Target, an HTH cro/C1-type domain-containing protein: MNDLAQKIGHAIRTCRVDQKITQEKLALLCNIDRSYLGRIERGEVNITVLKLYEIAHMLEVEPQTLLPKA

Starting binder, a nanobody: QVQLVESGGGLVQAGDSLRVSCAGSGFTGVIMTMGWFRQAPGKEREFVASIDYRGGTNYADSVRGRFTISRDNAESMMYLQMNSLKPEDTAVYYCAAAARPREDVDDPENYKYWGQGTQVTVSS

Co-folded model of the target and the binder:
């Protein structure tokens, strides 16, 4: 949808795939639907900052790692 | 930033008890897996004990029955009560944590966060 959502979604997917975590597993850990996580990773959702922190926590990265540079 | 800080190490006699603690800070969510590892001079780091968020525990055979791991999720603390200490328990004890549940809790590669270690020395 917008460029920022796509950059954040891509960072999440890249981090998740690099750690060999499935969408299903990460969605379960973050208490969201797998399909919703799929939409997040494709940049189709404007996620909250709190949701970003939850995702970053389960990926074991600092939340700023998932943000594009300004 | 996540930090783990151990405390409570020291010099004791064989047969004594000692309790080491691990204080966690900087977490933005629950830590599903925590553990203790130890490393003696010239040896590889070895698994001691782990505890999951709901209190499930696992122990290395060499410490089972003598050591007890516990955690306080509200205070972000983990403890290792070490009873009947032996000279072979002499090591630096490390606190470790992972945000996600882990199957192979005895593999140090499964823990993202580590403390600096606290020395435990057991004299004969």

The site comprises target residues Gln19, Leu29, Tyr53, Glu54, His57, Met58 and Leu59 in helices, with Ile21 and Glu60 in loops. The binder's CDR1 loop lies against target Tyr53 and His57, while its CDR3 loop reaches the nonpolar side chains nearby and gathers Arg100, Arg102 and Lys112 around target Glu60. Numbering is sequential along each chain, without an antibody scheme. None of these binders has been made or assayed; all structures and binding effects are predictions.

The first mutant has valine in place of Ile31, which grazes target His57, and glutamate in place of Arg102, which forms a salt bridge with target Glu60. Introducing the pair decreases predicted affinity. Val31 keeps the faint contact and binder Arg100 now rests against target Glu60, but Glu102 has no stable partner. Charge reversal beside a carboxylate is the likely cost, although the two substitutions are not separated. The starting design stays as the parent sequence, which only an improved mutant replaces.

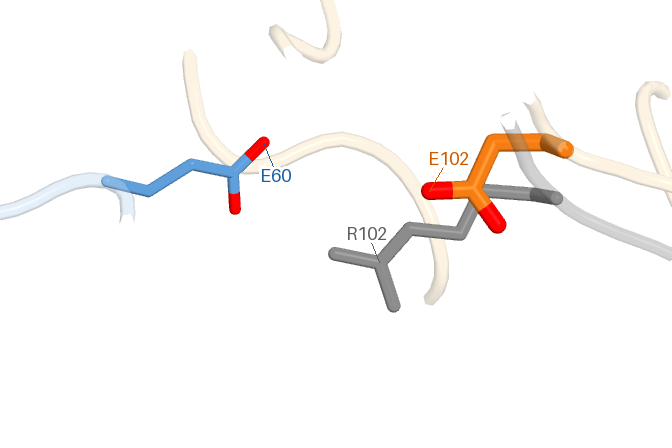
Glutamate (orange, new) in place of binder Arg102 (gray, old), with target Glu60 in blue. These views use one predicted model apiece and draw its polar contacts as dashes; a bond that most other predictions lack is treated as absent in the text.

Next come tyrosine in place of Gly29 and histidine in place of Val30, where both original residues make backbone hydrogen bonds to target His57. After these substitutions, predicted affinity is far lower. The binder cannot be placed reliably, so its new contacts are unknown. Adjacent rings may crowd the loop, or the backbone may need a shape that glycine adopts easily.

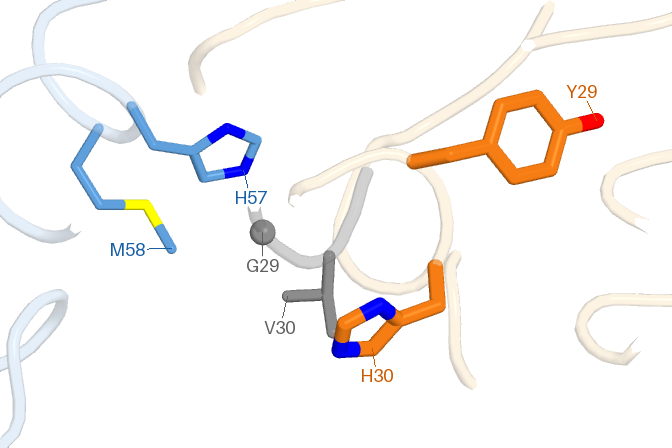
Tyrosine in place of Gly29 and histidine in place of Val30, overlaid on the parent pose beside target His57 and Met58.

Binder Ala99 sits against target His57 and Glu60, with a backbone hydrogen bond to the latter. Given threonine in place of Ala99, the mutant is expected to fall far short of the parent sequence in binding. No dependable complex emerges. A branched side chain probably overfills a space suited to a methyl group.

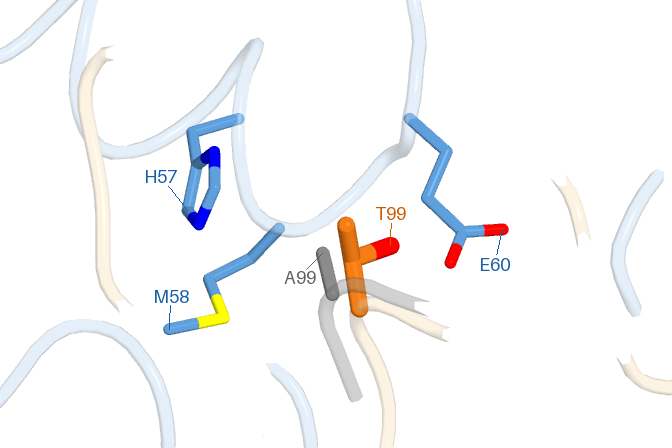
Threonine in place of Ala99, overlaid on the parent pose with target His57, Met58 and Glu60.

Phenylalanine in place of Tyr113 removes a hydroxyl from a binder residue that just brushes target Glu60. Introducing it decreases computed affinity. Phe113 makes no lasting contact, though binder Arg100 gains a backbone hydrogen bond to target Glu60. The polar tip of tyrosine may suit this charged neighborhood better than a bare ring.

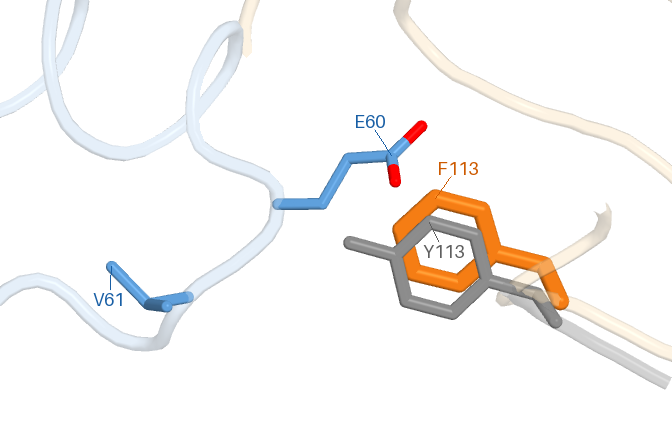
Phenylalanine in place of Tyr113, near target Glu60 and Val61.

Another mutant has tryptophan in place of Arg100. On the target, this arginine hydrogen-bonds to Gln19 and the Met58 backbone, lies against Ile21, Leu29 and Met58, and forms a salt bridge with Glu60. After the substitution, modelled affinity is much lower, and the binder's position is uncertain. Tryptophan offers nonpolar surface but presumably cannot stand in for a flexible chain ending in a positive charge and several hydrogen-bond donors.

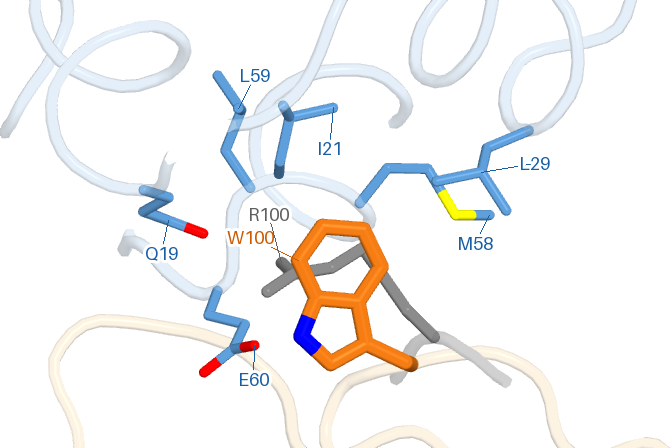
Tryptophan in place of Arg100, among target Gln19, Ile21, Leu29, Met58 and Glu60.

Asparagine in place of Thr28, which rests on target Tyr53, is combined with leucine in place of Arg100, which links target Gln19, Met58 and Glu60. Given both, the mutant is expected to bind far more weakly than the parent sequence. It has no trustworthy docked arrangement. Leucine's inability to make arginine's polar bonds is a plausible cause, though asparagine may contribute.

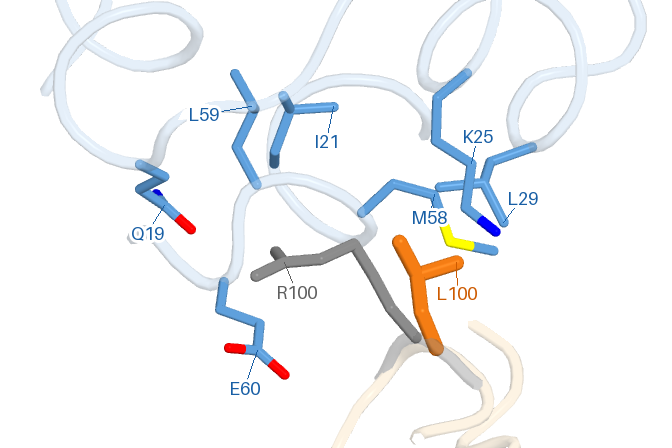
Leucine in place of Arg100, overlaid on the parent pose among target Gln19, Ile21, Leu29, Met58 and Glu60.

Valine in place of Ala99 enlarges the binder side chain that meets target His57 and Glu60. Introducing it sharply decreases predicted affinity and leaves the complex unresolved. Valine is shaped like threonine but nonpolar, so their shared result points to size or branching more than polarity.

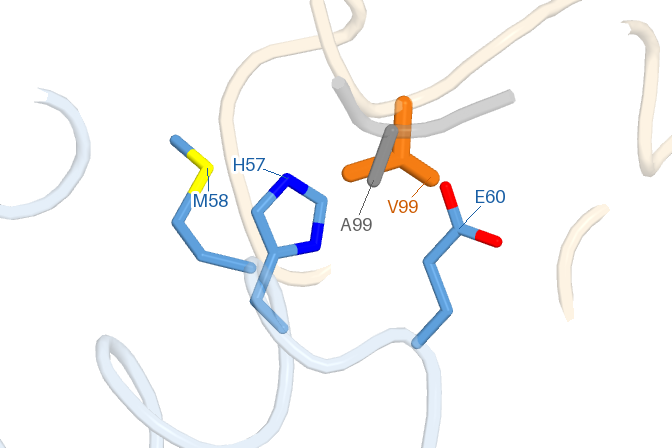
Valine in place of Ala99, beside target His57, Met58 and Glu60.

The next mutant carries aspartate in place of Gly29, a backbone partner of target His57, and alanine in place of Pro101, which leans on target Leu29. After both substitutions, computed affinity is far lower, with no reliable geometry to inspect. Aspartate brings negative charge toward a site that already has glutamates, and alanine gives up proline's rigidity; either could be responsible.

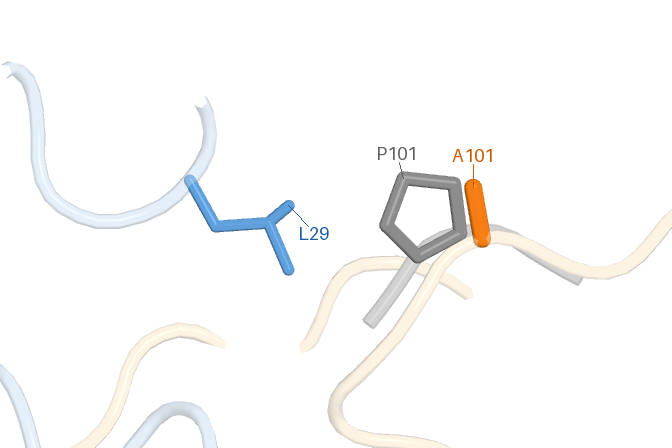
Alanine in place of Pro101, overlaid on the parent pose next to target Leu29.

Serine in place of Gly29 adds a small side chain where the binder's backbone bonds to target His57. Given this substitution, the mutant is expected to roughly equal the parent sequence in binding. Ser29 packs against target His57 instead of hydrogen-bonding to it, and binder Thr28 loses its contact with target Tyr53. The new packing may offset those losses, but serine is not carried forward.

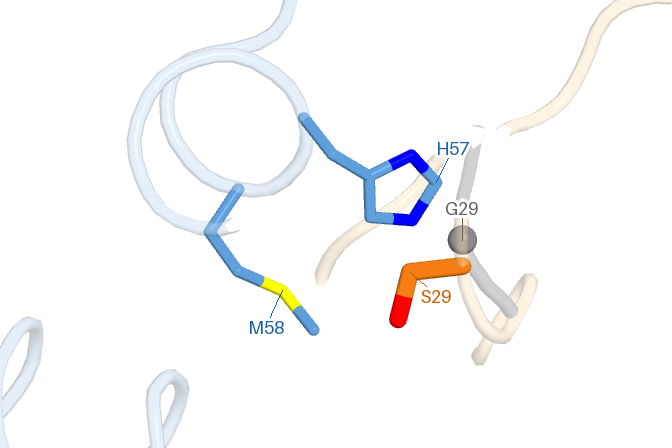
Serine in place of Gly29, with target His57 and Met58.

Serine in place of Gly29 returns, now with arginine in place of Ala99; both original residues contact target His57, and the alanine also meets target Glu60. Introducing the pair greatly decreases predicted affinity, and the binder finds no settled position. Since serine alone is tolerated, arginine is the likely cause, probably too bulky here despite the nearby negative charge.

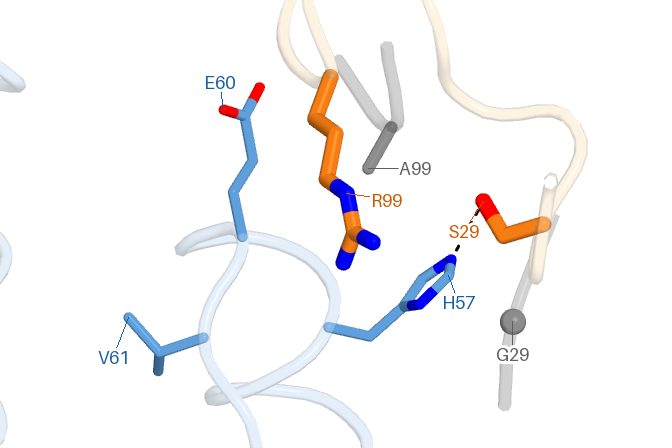
Serine in place of Gly29 and arginine in place of Ala99, near target His57, Glu60 and Val61.

Another mutant has phenylalanine in place of both Thr28, which touches target Tyr53, and Val30, whose backbone bonds to target His57. After these substitutions, predicted affinity is higher. Both contacts persist, and binder Phe27 now packs against target His57. A ring at binder position 28 may cover the target tyrosine better than threonine does, but neither substitution can be credited alone. This mutant becomes the parent sequence.

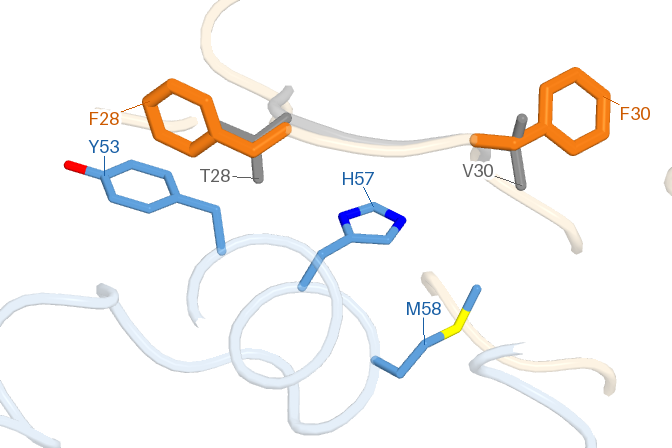
Phenylalanine in place of Thr28 and Val30, with target Tyr53, His57 and Met58.

Glycine in place of Phe28 removes the ring lying on target Tyr53, while leucine in place of Phe30 alters a backbone partner of target His57. Given both, the mutant is expected to fall short of the parent sequence in binding. Leu30 keeps the hydrogen bond, but Gly28 only skims target His57, and binder Tyr113 loses the packing against target Glu60 that it has in the parent sequence. Lost contact with target Tyr53 and a looser loop are plausible reasons.

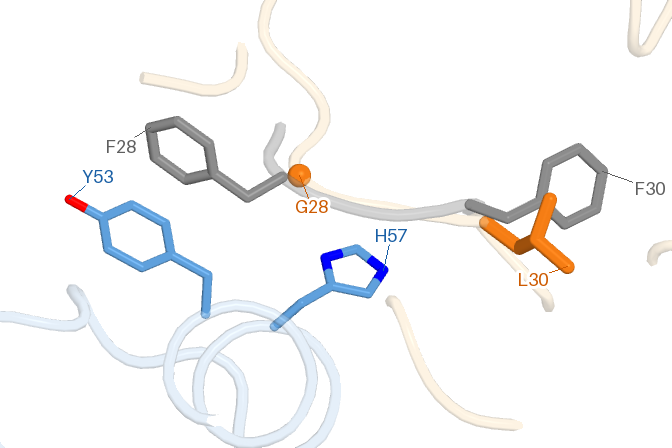
Glycine in place of Phe28 and leucine in place of Phe30, beside target Tyr53 and His57.

Valine in place of Tyr113 shortens a binder side chain that rests on target Glu60. Introducing it greatly decreases modelled affinity, and no credible pose results. Valine lacks both the ring and the hydroxyl, so its larger penalty relative to phenylalanine suggests that both matter, although the parent sequences differ.

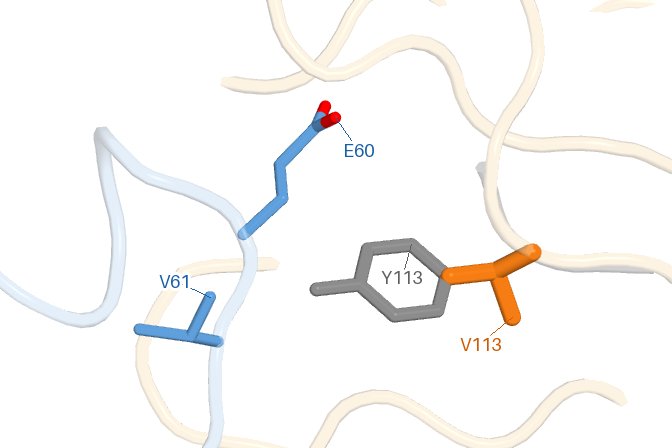
Valine in place of Tyr113, overlaid on the parent pose near target Glu60 and Val61.

Phenylalanine in place of Arg100 again changes the binder residue bonded to target Gln19, Met58 and Glu60. After this substitution, predicted affinity is far lower, and the contacts cannot be assigned. As with tryptophan and leucine, nonpolar bulk seems a poor exchange for the salt bridge and hydrogen bonds.

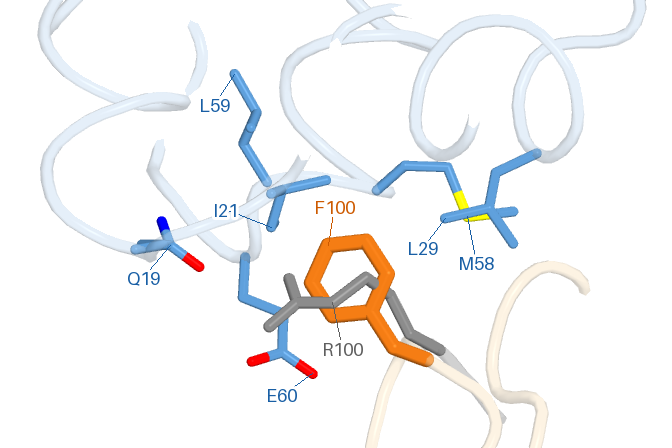
Phenylalanine in place of Arg100, overlaid on the parent pose among target Gln19, Ile21, Leu29, Met58 and Glu60.

Threonine in place of Phe27 and histidine in place of Phe30 alter residues that meet target His57, through packing and a backbone hydrogen bond respectively. Given these substitutions, the mutant is expected to bind less well than the parent sequence. His30 retains the bond, while Thr27 hardly reaches the target histidine. Reduced packing may explain the decline, as may greater polarity at binder position 30.

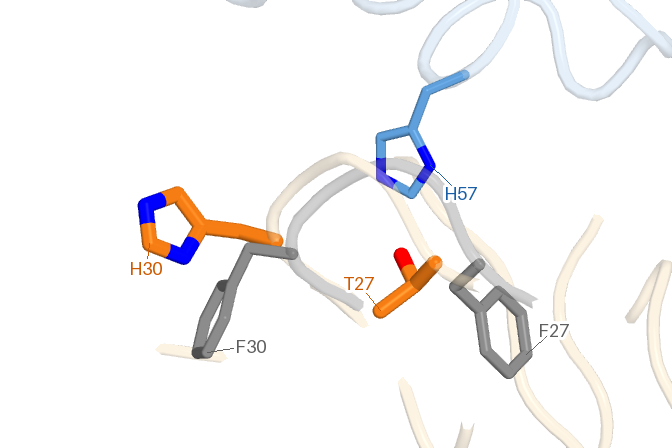
Threonine in place of Phe27 and histidine in place of Phe30, around target His57.

Binder Pro101 makes a nonpolar contact with target Leu29. Introducing arginine in place of Pro101 steeply decreases computed affinity, leaving the binding mode undefined. Together with the earlier mutant containing Ala101, this suggests that proline's compact ring both suits the target leucine and holds CDR3 in shape.

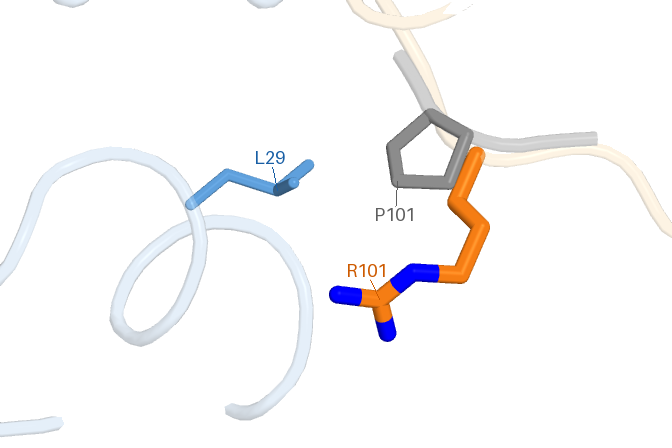
Arginine in place of Pro101, overlaid on the parent pose beside target Leu29.

Leucine in place of Ile31 moves a branch point in a binder side chain that only grazes target His57. After this substitution, predicted affinity is far lower, and the binder cannot be positioned with confidence. So marginal a contact does not explain the result; an effect on loop shape is possible.

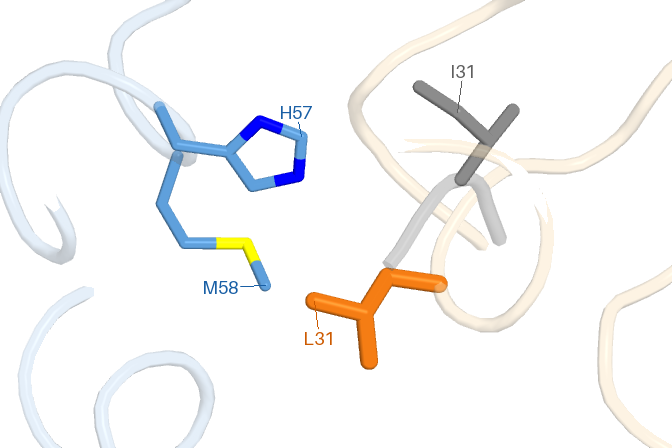
Leucine in place of Ile31, overlaid on the parent pose with target His57 and Met58.

Next are glutamate in place of Phe28, which lies on target Tyr53, and serine in place of Phe30, which bonds through its backbone to target His57. Given the pair, the mutant is expected to fall far short of the parent sequence in binding. Both contacts survive, so they alone do not account for the drop. These positions may need nonpolar surface, since polar groups are costly to withdraw from water.

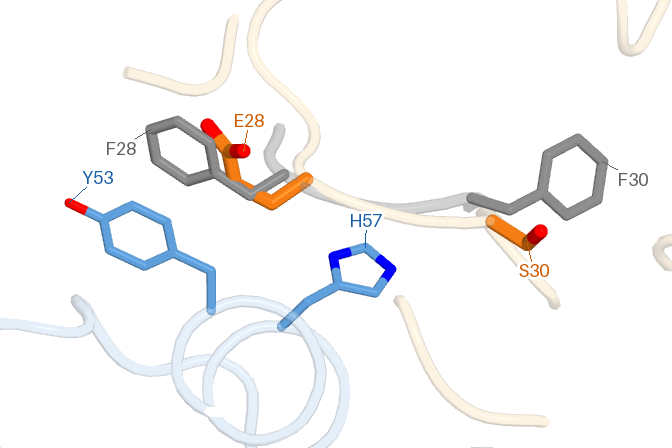
Glutamate in place of Phe28 and serine in place of Phe30, with target Tyr53 and His57.

Leucine in place of Phe30, the backbone partner of target His57, now appears alone. Introducing it increases predicted affinity, and the substitution is kept. Leu30 preserves the hydrogen bond, and binder Met32 gains packing against target Met58, perhaps because a smaller, still nonpolar neighbor lets the loop settle closer. This also points to glycine as the liability in the earlier mutant with Gly28 and Leu30.

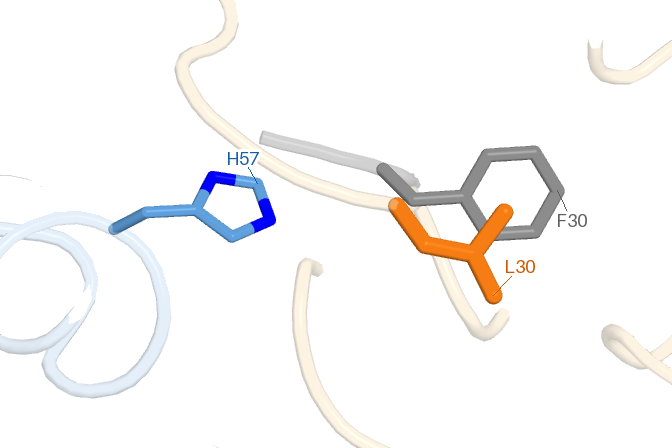
Leucine in place of Phe30, next to target His57.

The best design overall has phenylalanine in place of Thr28 and leucine in place of Val30: QVQLVESGGGLVQAGDSLRVSCAGSGFFGLIMTMGWFRQAPGKEREFVASIDYRGGTNYADSVRGRFTISRDNAESMMYLQMNSLKPEDTAVYYCAAAARPREDVDDPENYKYWGQGTQVTVSS

It is predicted to bind better than the starting nanobody, with moderate confidence in the modelled interface.

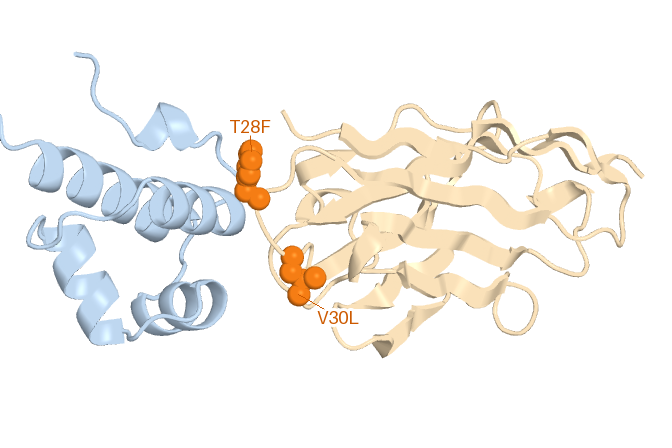
The final complex, with the target pale blue, the binder pale orange, and binder Phe28 and Leu30 as orange spheres.

The predictions favor a binder anchored by Arg100, which combines packing against target Ile21, Leu29 and Met58 with polar bonds to target Gln19, Glu60 and the Met58 backbone. Beside it they prefer a small alanine at binder position 99 and proline at 101, with binder Arg102, Lys112 and Tyr113 surrounding target Glu60. In CDR1 they favor aromatic rings at 27 and 28, against target His57 and Tyr53 respectively, glycine or serine at 29, and nonpolar leucine at 30, its backbone bonded to target His57. Binder Ile31 is best retained, and binder Met32 adds contact with target Leu29 and Met58.

In the binder, the predictions disfavor larger side chains at 99, hydrophobic replacements for Arg100, and the loss of Pro101 or Tyr113. On the less certain evidence of paired substitutions, they also disfavor negative charge at 102, bulky or acidic residues at 29, and polar replacements for the nonpolar side chains at 27, 28 and 30.